User: The target is a KilA-N DNA-binding domain-containing protein from Rhodobacterales.

Target sequence: MSAAKFGRSVGLRDHGGFIALIEAGHVSAIRQKNPKTGRQQYWLSEEEIASFHGRFVTLTTLSNETGHHRNTLKSLLEASRVARFSQDDRDFGANFLREEAIAALQ

Starting antibody Fv, numbered sequentially along each chain: VH: QVQLQESGPGLVKPSETLSLTCTVSGGSISDFTYPWTWIRQSPGKGLEWIGHILTPRLAVYNPSLKSRLTISIDTSKTQFSLKLSSVTAADTAIYYCVRMVYPVWLDIWGQGTMVTVSS VL: DIQMTQSPSSLSASVGDRVTITCQASQDISSYLNWYQQKPGKAPKLLIYDADDLRTGVPSRFSGSGSGTDFTFTISSLQPEDIATYFCQHGLNGRLAFGGGTKVEIK

In silico complex, binder last:
Amino acid sequence: MSAAKFGRSVGLRDHGGFIALIEAGHVSAIRQKNPKTGRQQYWLSEEEIASFHGRFVTLTTLSNETGHHRNTLKSLLEASRVARFSQDDRDFGANFLREEAIAALQ
Amino acid sequence: QVQLQESGPGLVKPSETLSLTCTVSGGSISDFTYPWTWIRQSPGKGLEWIGHILTPRLAVYNPSLKSRLTISIDTSKTQFSLKLSSVTAADTAIYYCVRMVYPVWLDIWGQGTMVTVSS
Amino acid sequence: DIQMTQSPSSLSASVGDRVTITCQASQDISSYLNWYQQKPGKAPKLLIYDADDLRTGVPSRFSGSGSGTDFTFTISSLQPEDIATYFCQHGLNGRLAFGGGTKVEIK
């Protein structure tokens, strides 16, 4: 699965979002040349997708996992002071450490 | 390799409670990474999502079954369970336990167990 | 809830034929649609996830396309081992729905 497609499917932006997680070393992916465009792309194996879900949730994935609406989850996470996952004062969108997000909902 | 196995009575009397357990082997259920899911299949209704559970406190139920339905998780036994009360012949189906992965695909299935509701 | 209308309910084709199955959602589900194969006496098996991504180990003759409400599953060249029932499945907002299935047989 291409990283761009996966990132959009989990509700993260391409630029400064999911691709940035890969480039910062937080998500493992395979870099290979797209034969149609000649551009380098990131691709995720099923194992790498599972690894992402083991560490992270997004508002999109958490909404589907729990059945809560996105706005409800946003409010619950904020009330519990669960911040977006960040590095060097930059976040990657509505992406959270799974353990912190789950703890806030219990 | 993660494997799922359903267990429970194959025959349940009308008005009683259907109770099934899924045993997860080769993986963890205590990290709350995957919604653990119940699906059933009958000739009349095909494949039907029953519900899933992420944590002991976070379960999601099919609205058509919610009033009769409890899904539970036991992390110490690496198991999750289904209880469906007040069963009728319409609850006769093959019941599957399944692991869910976002975006909401069902990647690992148990073999299924037939449950018949009959006098 | 979102309803999935799958067509046809059954089909019969020759080995080597192109087979097409369609699934329609009652509302926009973006690309959140999966395809499963079920052989008699077996649990369903995931073939295609997120509309068009082929699961590892699934033969390349299987493909999916579509977004929004209209989705297509294709077997480019039907093989004897492809005799099965095929299901589409949607999952969005913590809810799941399945299509009614398509039974594929060989003439």

Expert: All structures and outcomes here are computed predictions, with no binding measurements behind them.

User: What does T33E in VH CDR-H1 do?

Expert: Predicted affinity stays about the same. The threonine only grazes target His53, Gly54, Glu65 and Arg98. Glutamate settles against Gly54, but neighbouring VH Phe32 loses its contact with target Ile102, so gain and loss may cancel. The starting design remains the parent.

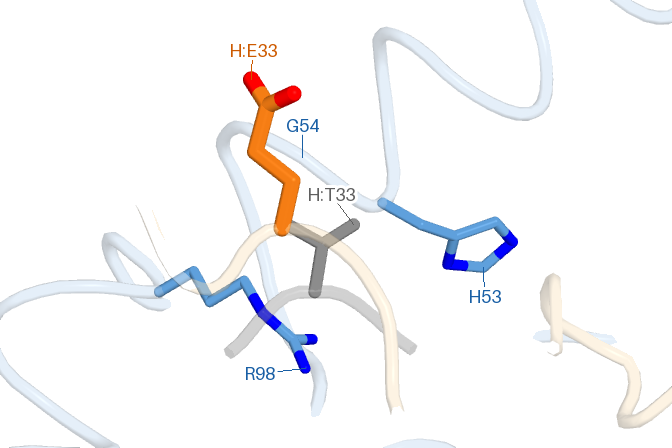
VH T33E beside target His53, Gly54 and Arg98, with the old side chain gray, the new one orange and target residues blue. Throughout, dashed lines are the polar contacts of just the one model drawn; the description keeps to bonds found in a majority of the models.

User: And Y102R/P103L in VH CDR-H3?

Expert: Predicted affinity decreases, and the pair is dropped. VH Tyr102 hydrogen-bonds with target Ser9, His53 and Asn64, whereas arginine lies against Met1, Phe6, Ile49 and His53 without those bonds. VH Leu103 keeps the proline's contact with target Ser9 and adds Thr61. Further away, VL Asp50 loses its salt bridge to target Lys5. The lost polar contacts may explain the decline, but neither edit can be blamed alone.

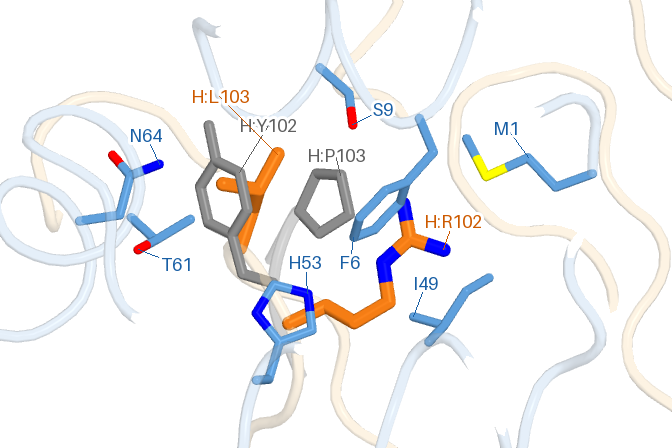
VH Y102R/P103L with target Met1, Phe6, Ser9, Ile49, His53, Thr61 and Asn64.

User: What about VH T33D/Y102G?

Expert: Predicted affinity increases, making this mutant the parent. VH Asp33 gains a backbone hydrogen bond with target Arg98, while VH Gly102 gives up the tyrosine's bonds and only brushes target His53 and Glu65. VH Phe32 now reaches target Glu99 and Ala103, and VH Tyr34 bonds to the backbone of target Ala50, although some contacts with Asn64 and Leu105 disappear. Removing the ring may let the loops settle better, but the two edits' contributions cannot be separated.

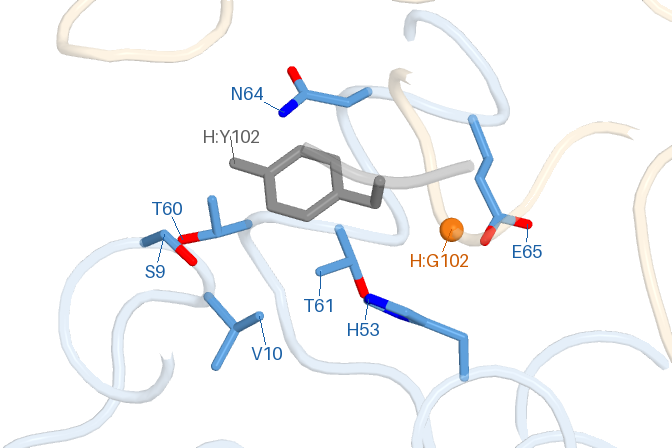
VH Y102G with target Ser9, Val10, His53, Thr61, Asn64 and Glu65.

User: What happens with VH G102K?

Expert: Predicted affinity decreases sharply, so glycine stays. Lysine makes more contact, resting on target His53 and Glu65 with a backbone hydrogen bond to His53, but it brings a positive charge close to Arg98. VH Tyr34 also loses its hold on target Ala50. Charge repulsion and added bulk are plausible causes.

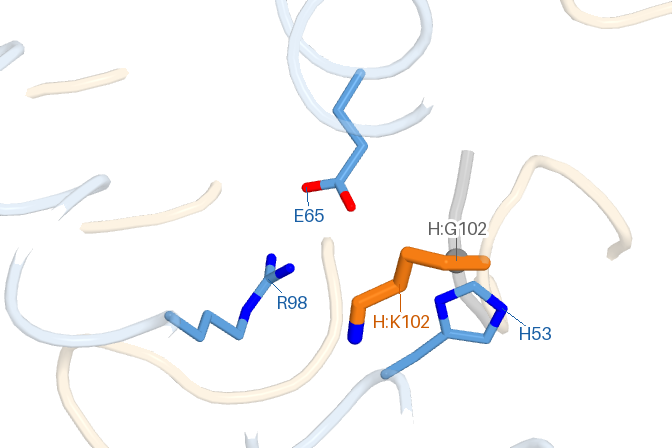
VH G102K among target His53, Glu65 and Arg98.

User: How does L54R in VH CDR-H2 fare?

Expert: There is a large decrease in predicted affinity, and leucine is kept. It sits against target Glu65 and Ile102, while the arginine cannot be placed reliably, leaving no new contacts to interpret. A long, charged side chain may be unsuited to this partly nonpolar spot.

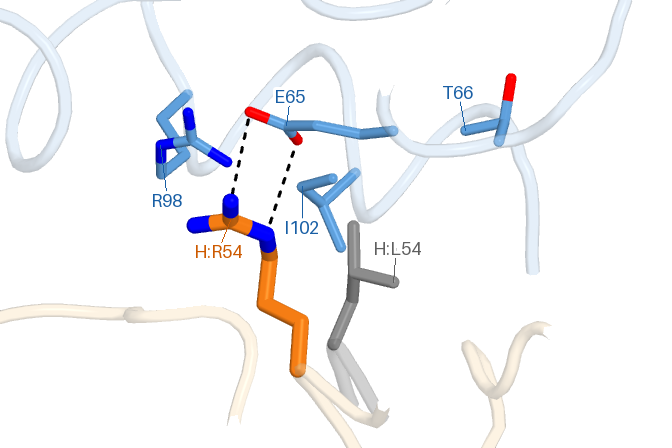
VH L54R with target Glu65, Thr66, Arg98 and Ile102.

User: And Y49F in the VL framework?

Expert: Predicted affinity is essentially unchanged, and the edit is not carried forward. Both rings lie against target Met1, Glu46 and Ile49, which suggests that the tyrosine's hydroxyl contributes little.

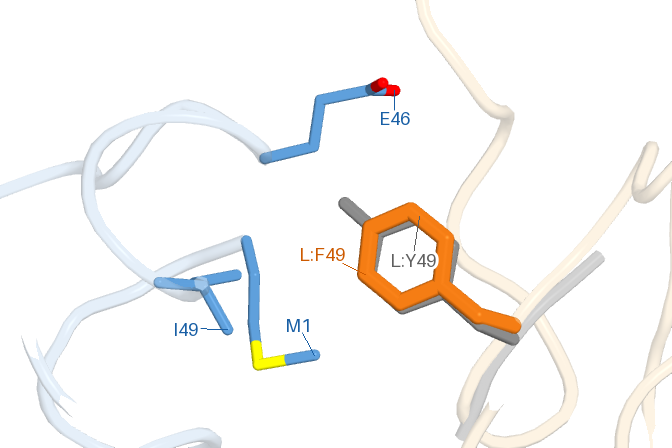
VL Y49F beside target Met1, Glu46 and Ile49.

User: What does VL T56N/L92Y do, in CDR-L2 and CDR-L3?

Expert: Predicted affinity holds level, so the parent stands. VL Asn56 keeps the backbone hydrogen bond with target Glu46 but trades the threonine's side-chain bond for packing. VL residue 92 only skims target Asn64, whether it is leucine or tyrosine.

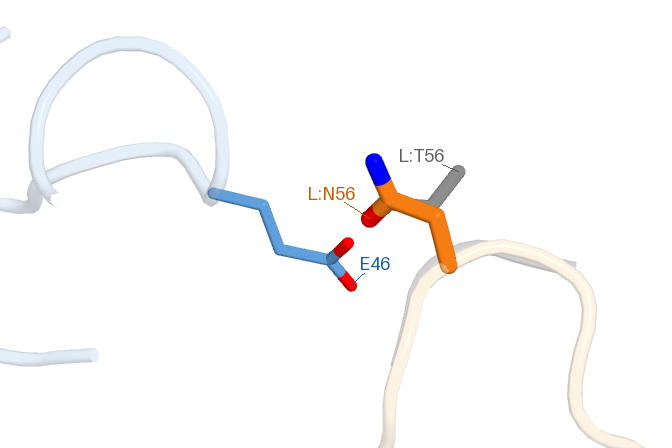
VL T56N next to target Glu46.

User: What about F32G in VH CDR-H1?

Expert: This edit increases predicted affinity and joins the parent. The ring's contacts with target Glu99, Ile102 and Ala103 vanish, but the backbone hydrogen bond with Arg98 survives. VH Pro103 gains contact with target Glu65, while VH Tyr34 leaves target Ala50. With so much lost, the contacts do not explain the gain. Glycine's flexibility may let the loop hold Arg98 with less strain.

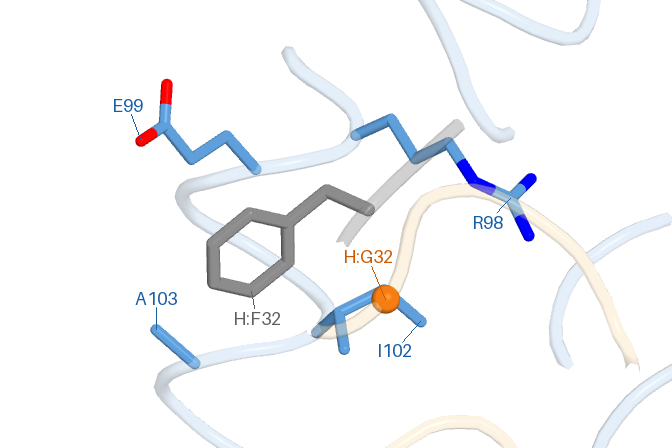
VH F32G with target Arg98, Glu99, Ile102 and Ala103.

User: And S31N in VL CDR-L1?

Expert: Predicted affinity hardly moves, and serine stays. It has no stable contact with the target, and asparagine only brushes Lys5. Elsewhere, VL Asp50 loses its salt bridge to that lysine while VH Leu54 gains contact with target Glu65, perhaps in compensation.

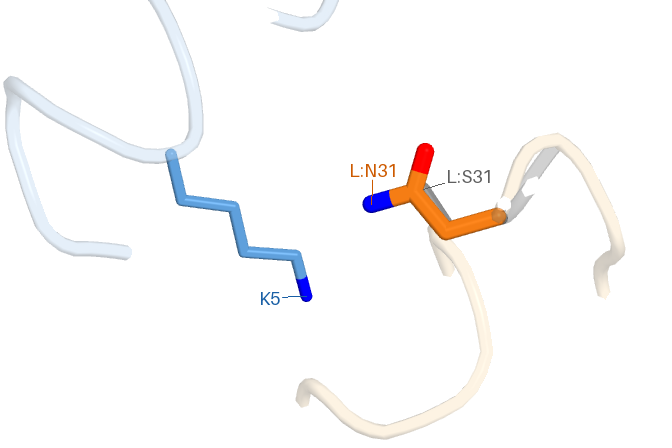
VL S31N near target Lys5.

User: How does R55Q in VL CDR-L2 turn out?

Expert: Predicted affinity decreases, so the parent keeps arginine. It lies against target Glu46 and forms a salt bridge with it, whereas the shorter, neutral glutamine scarcely reaches that residue. Losing the charge pair is the likely cost.

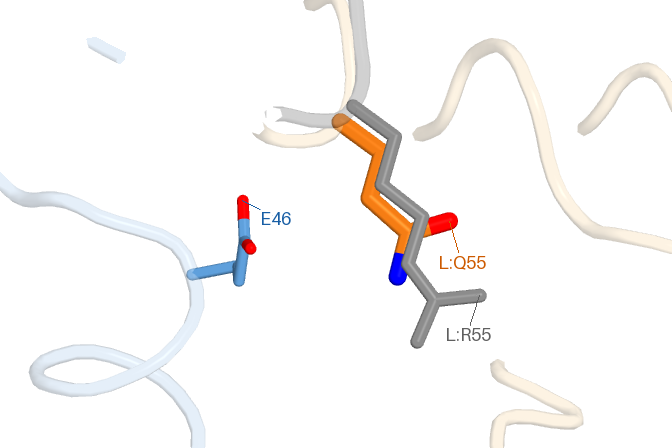
VL R55Q beside target Glu46.

User: What happens with VH L54V?

Expert: The mutant's predicted affinity decreases, and it is set aside. In this parent, leucine only grazes target Glu65, Arg98 and Ile102, and valine actually makes firmer contact with Glu65 and Ile102. The contacts therefore do not account for the decline. Valine branches closer to the backbone, which might suit the loop less well.

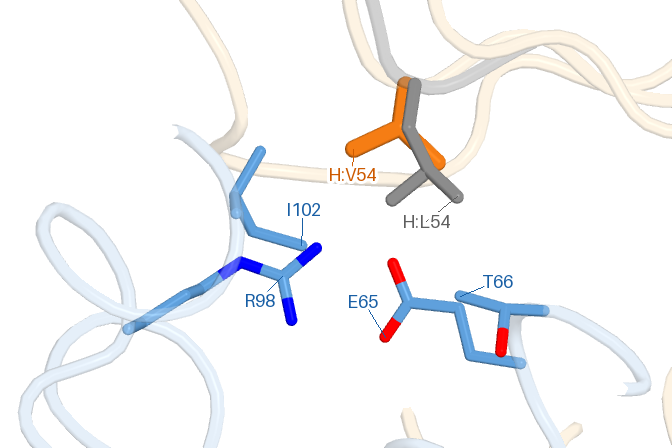
VH L54V with target Glu65, Thr66, Arg98 and Ile102.

User: And VL S31T?

Expert: There is no appreciable change in predicted affinity, and the parent stands. Neither serine nor threonine engages the target consistently. Together with the asparagine mutant, this suggests a peripheral position that tolerates small polar residues.

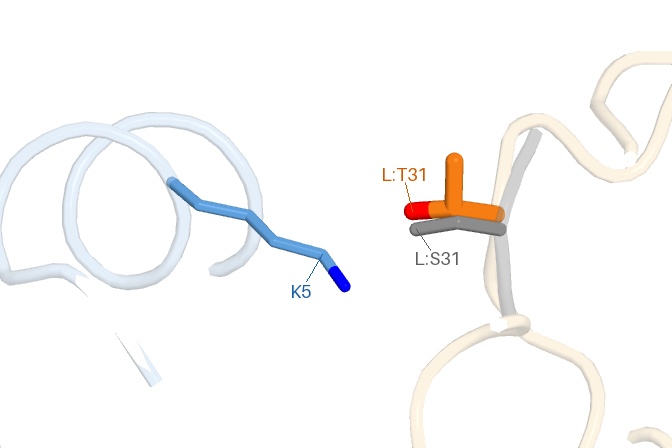
VL S31T with target Lys5.

User: What does T55D in VH CDR-H2 do?

Expert: It decreases predicted affinity, so threonine is retained. Threonine both hydrogen-bonds to target Gln106 and nestles against it. Aspartate keeps the bond but shifts its packing to Ile102, and VH Leu54 gains contact with target Glu65 and Ile102. Placing a carboxylate against nonpolar isoleucine, partly away from water, may cost more than those contacts return.

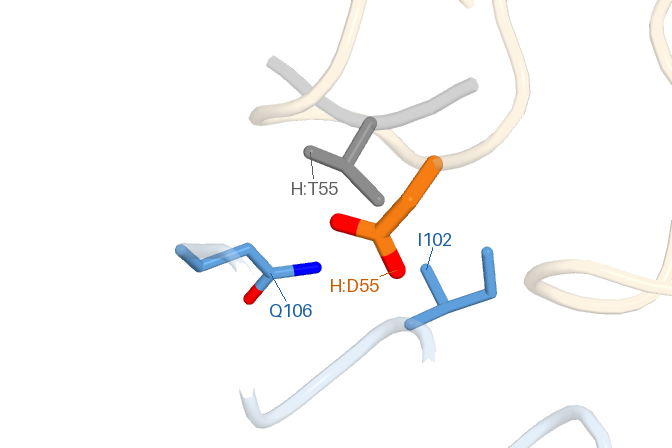
VH T55D beside target Ile102 and Gln106.

User: What about VL Y49I/L92S?

Expert: Predicted affinity is much the same, and neither edit is kept. VL Tyr49 rests on target Met1 and Glu46, which isoleucine only skims, and VL Thr56 loses its side-chain bond to Glu46. VL Ser92, like the leucine, has only marginal contact with target Asn64. The ring and that hydrogen bond both appear dispensable, at least in this pairing.

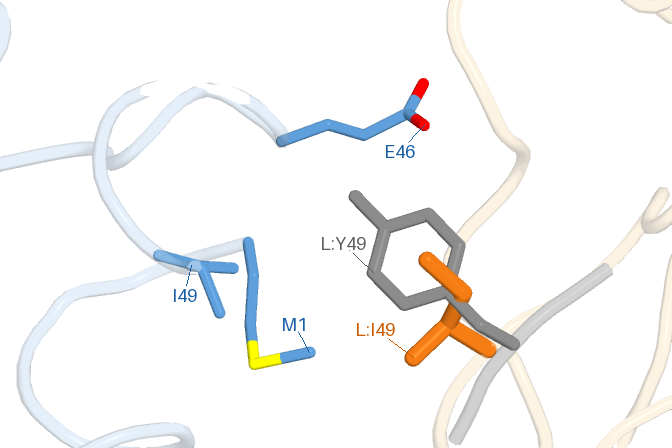
VL Y49I with target Met1, Glu46 and Ile49.

User: And N93Y in VL CDR-L3?

Expert: Predicted affinity remains steady, so asparagine stays. Both residues hydrogen-bond with target Asn64 through their backbone, which probably explains why exchanging the side chain matters so little.

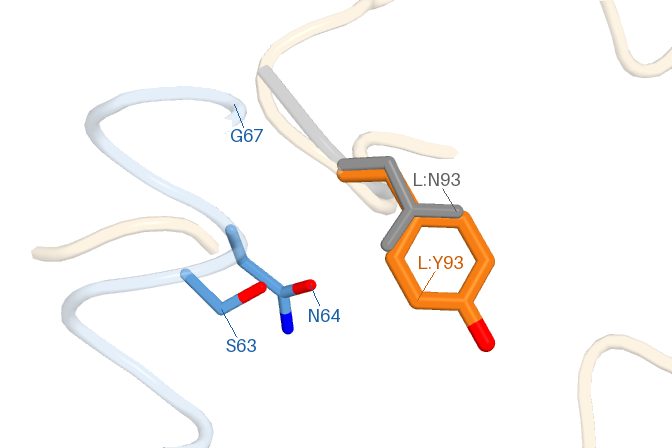
VL N93Y near target Ser63, Asn64 and Gly67.

User: How does W105Y in VH CDR-H3 fare?

Expert: It leaves predicted affinity about where it is, and the parent keeps tryptophan. The larger ring lies against target Glu46 and Ile49, whereas tyrosine only brushes Glu46. That packing seems to contribute little overall.

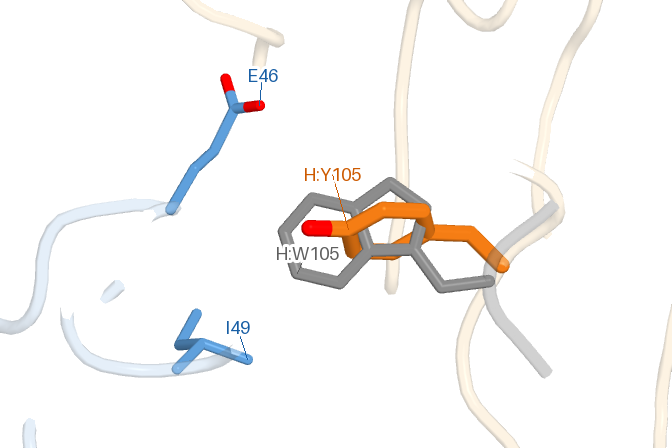
VH W105Y beside target Glu46 and Ile49.

User: What happens with Y32F in VL CDR-L1?

Expert: Predicted affinity increases, and the edit is carried forward. Tyrosine rests on target Ser9 and hydrogen-bonds to its backbone, while phenylalanine keeps only the packing. A lost bond does not itself explain a gain. One possibility is that the hydroxyl pays more to shed water than it recovers by bonding.

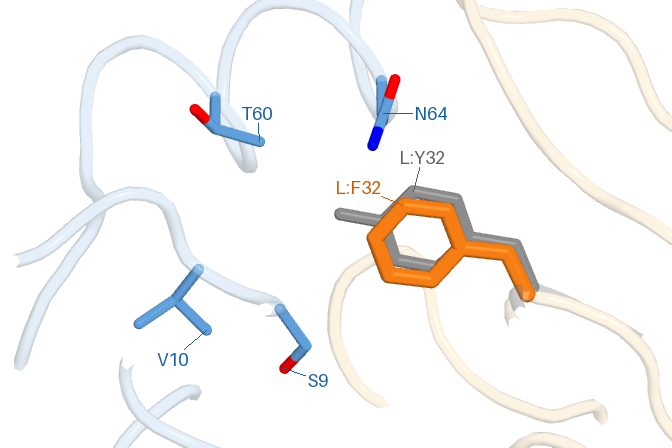
VL Y32F with target Ser9, Val10, Thr60 and Asn64.

User: Which design comes out best overall?

Expert: The one carrying VH F32G/T33D/Y102G and VL Y32F. It shows a large increase in predicted affinity over the start, and its interface is modelled with confidence.

Its sequence: VH: QVQLQESGPGLVKPSETLSLTCTVSGGSISDGDYPWTWIRQSPGKGLEWIGHILTPRLAVYNPSLKSRLTISIDTSKTQFSLKLSSVTAADTAIYYCVRMVGPVWLDIWGQGTMVTVSS VL: DIQMTQSPSSLSASVGDRVTITCQASQDISSFLNWYQQKPGKAPKLLIYDADDLRTGVPSRFSGSGSGTDFTFTISSLQPEDIATYFCQHGLNGRLAFGGGTKVEIK

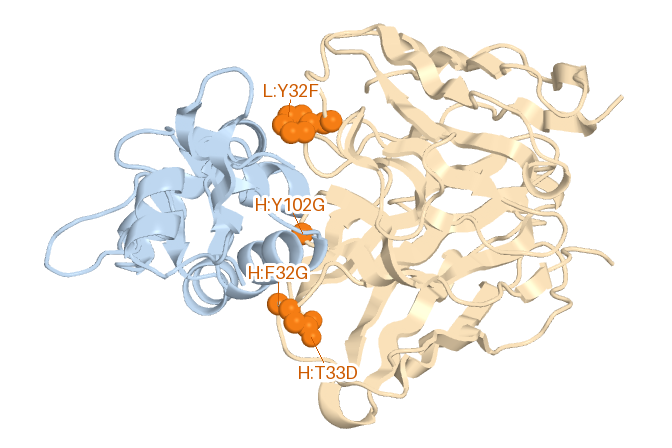
The whole final complex, with the target pale blue, the binder pale orange and the side chains that differ from the start as orange spheres.

User: So what does this target want from a binder?

Expert: On the VL side, the predictions favor complementary charges. VL Arg55 pairs with target Glu46, and glutamine is a poorer substitute. VL Asp50, Asp52 and Asp53 form salt bridges with target Lys5, though no edit tests them directly. At VL position 32, a plain aromatic ring against target Ser9 is preferred to one with a hydroxyl.

On the VH side, they favor glycine at position 32 and the combination of Asp33 with Gly102. The CDR-H1 backbone then holds target Arg98, while VH Val101, Pro103 and Val104 cover the surface around target His53, Asn64 and Glu65. In CDR-H2, they favor leucine at VH 54 beside target Ile102, and neutral threonine at VH 55 to bond with target Gln106.

The predictions argue against lysine at VH 102 near target Arg98, the VH Y102R/P103L pair, arginine or valine at VH 54, and aspartate at VH 55. VL positions 31, 49, 56, 92 and 93 and VH position 105 tolerate the replacements tried, without benefit. Extra contacts are an unreliable guide here, since every step that increases predicted affinity includes trimming an aromatic side chain.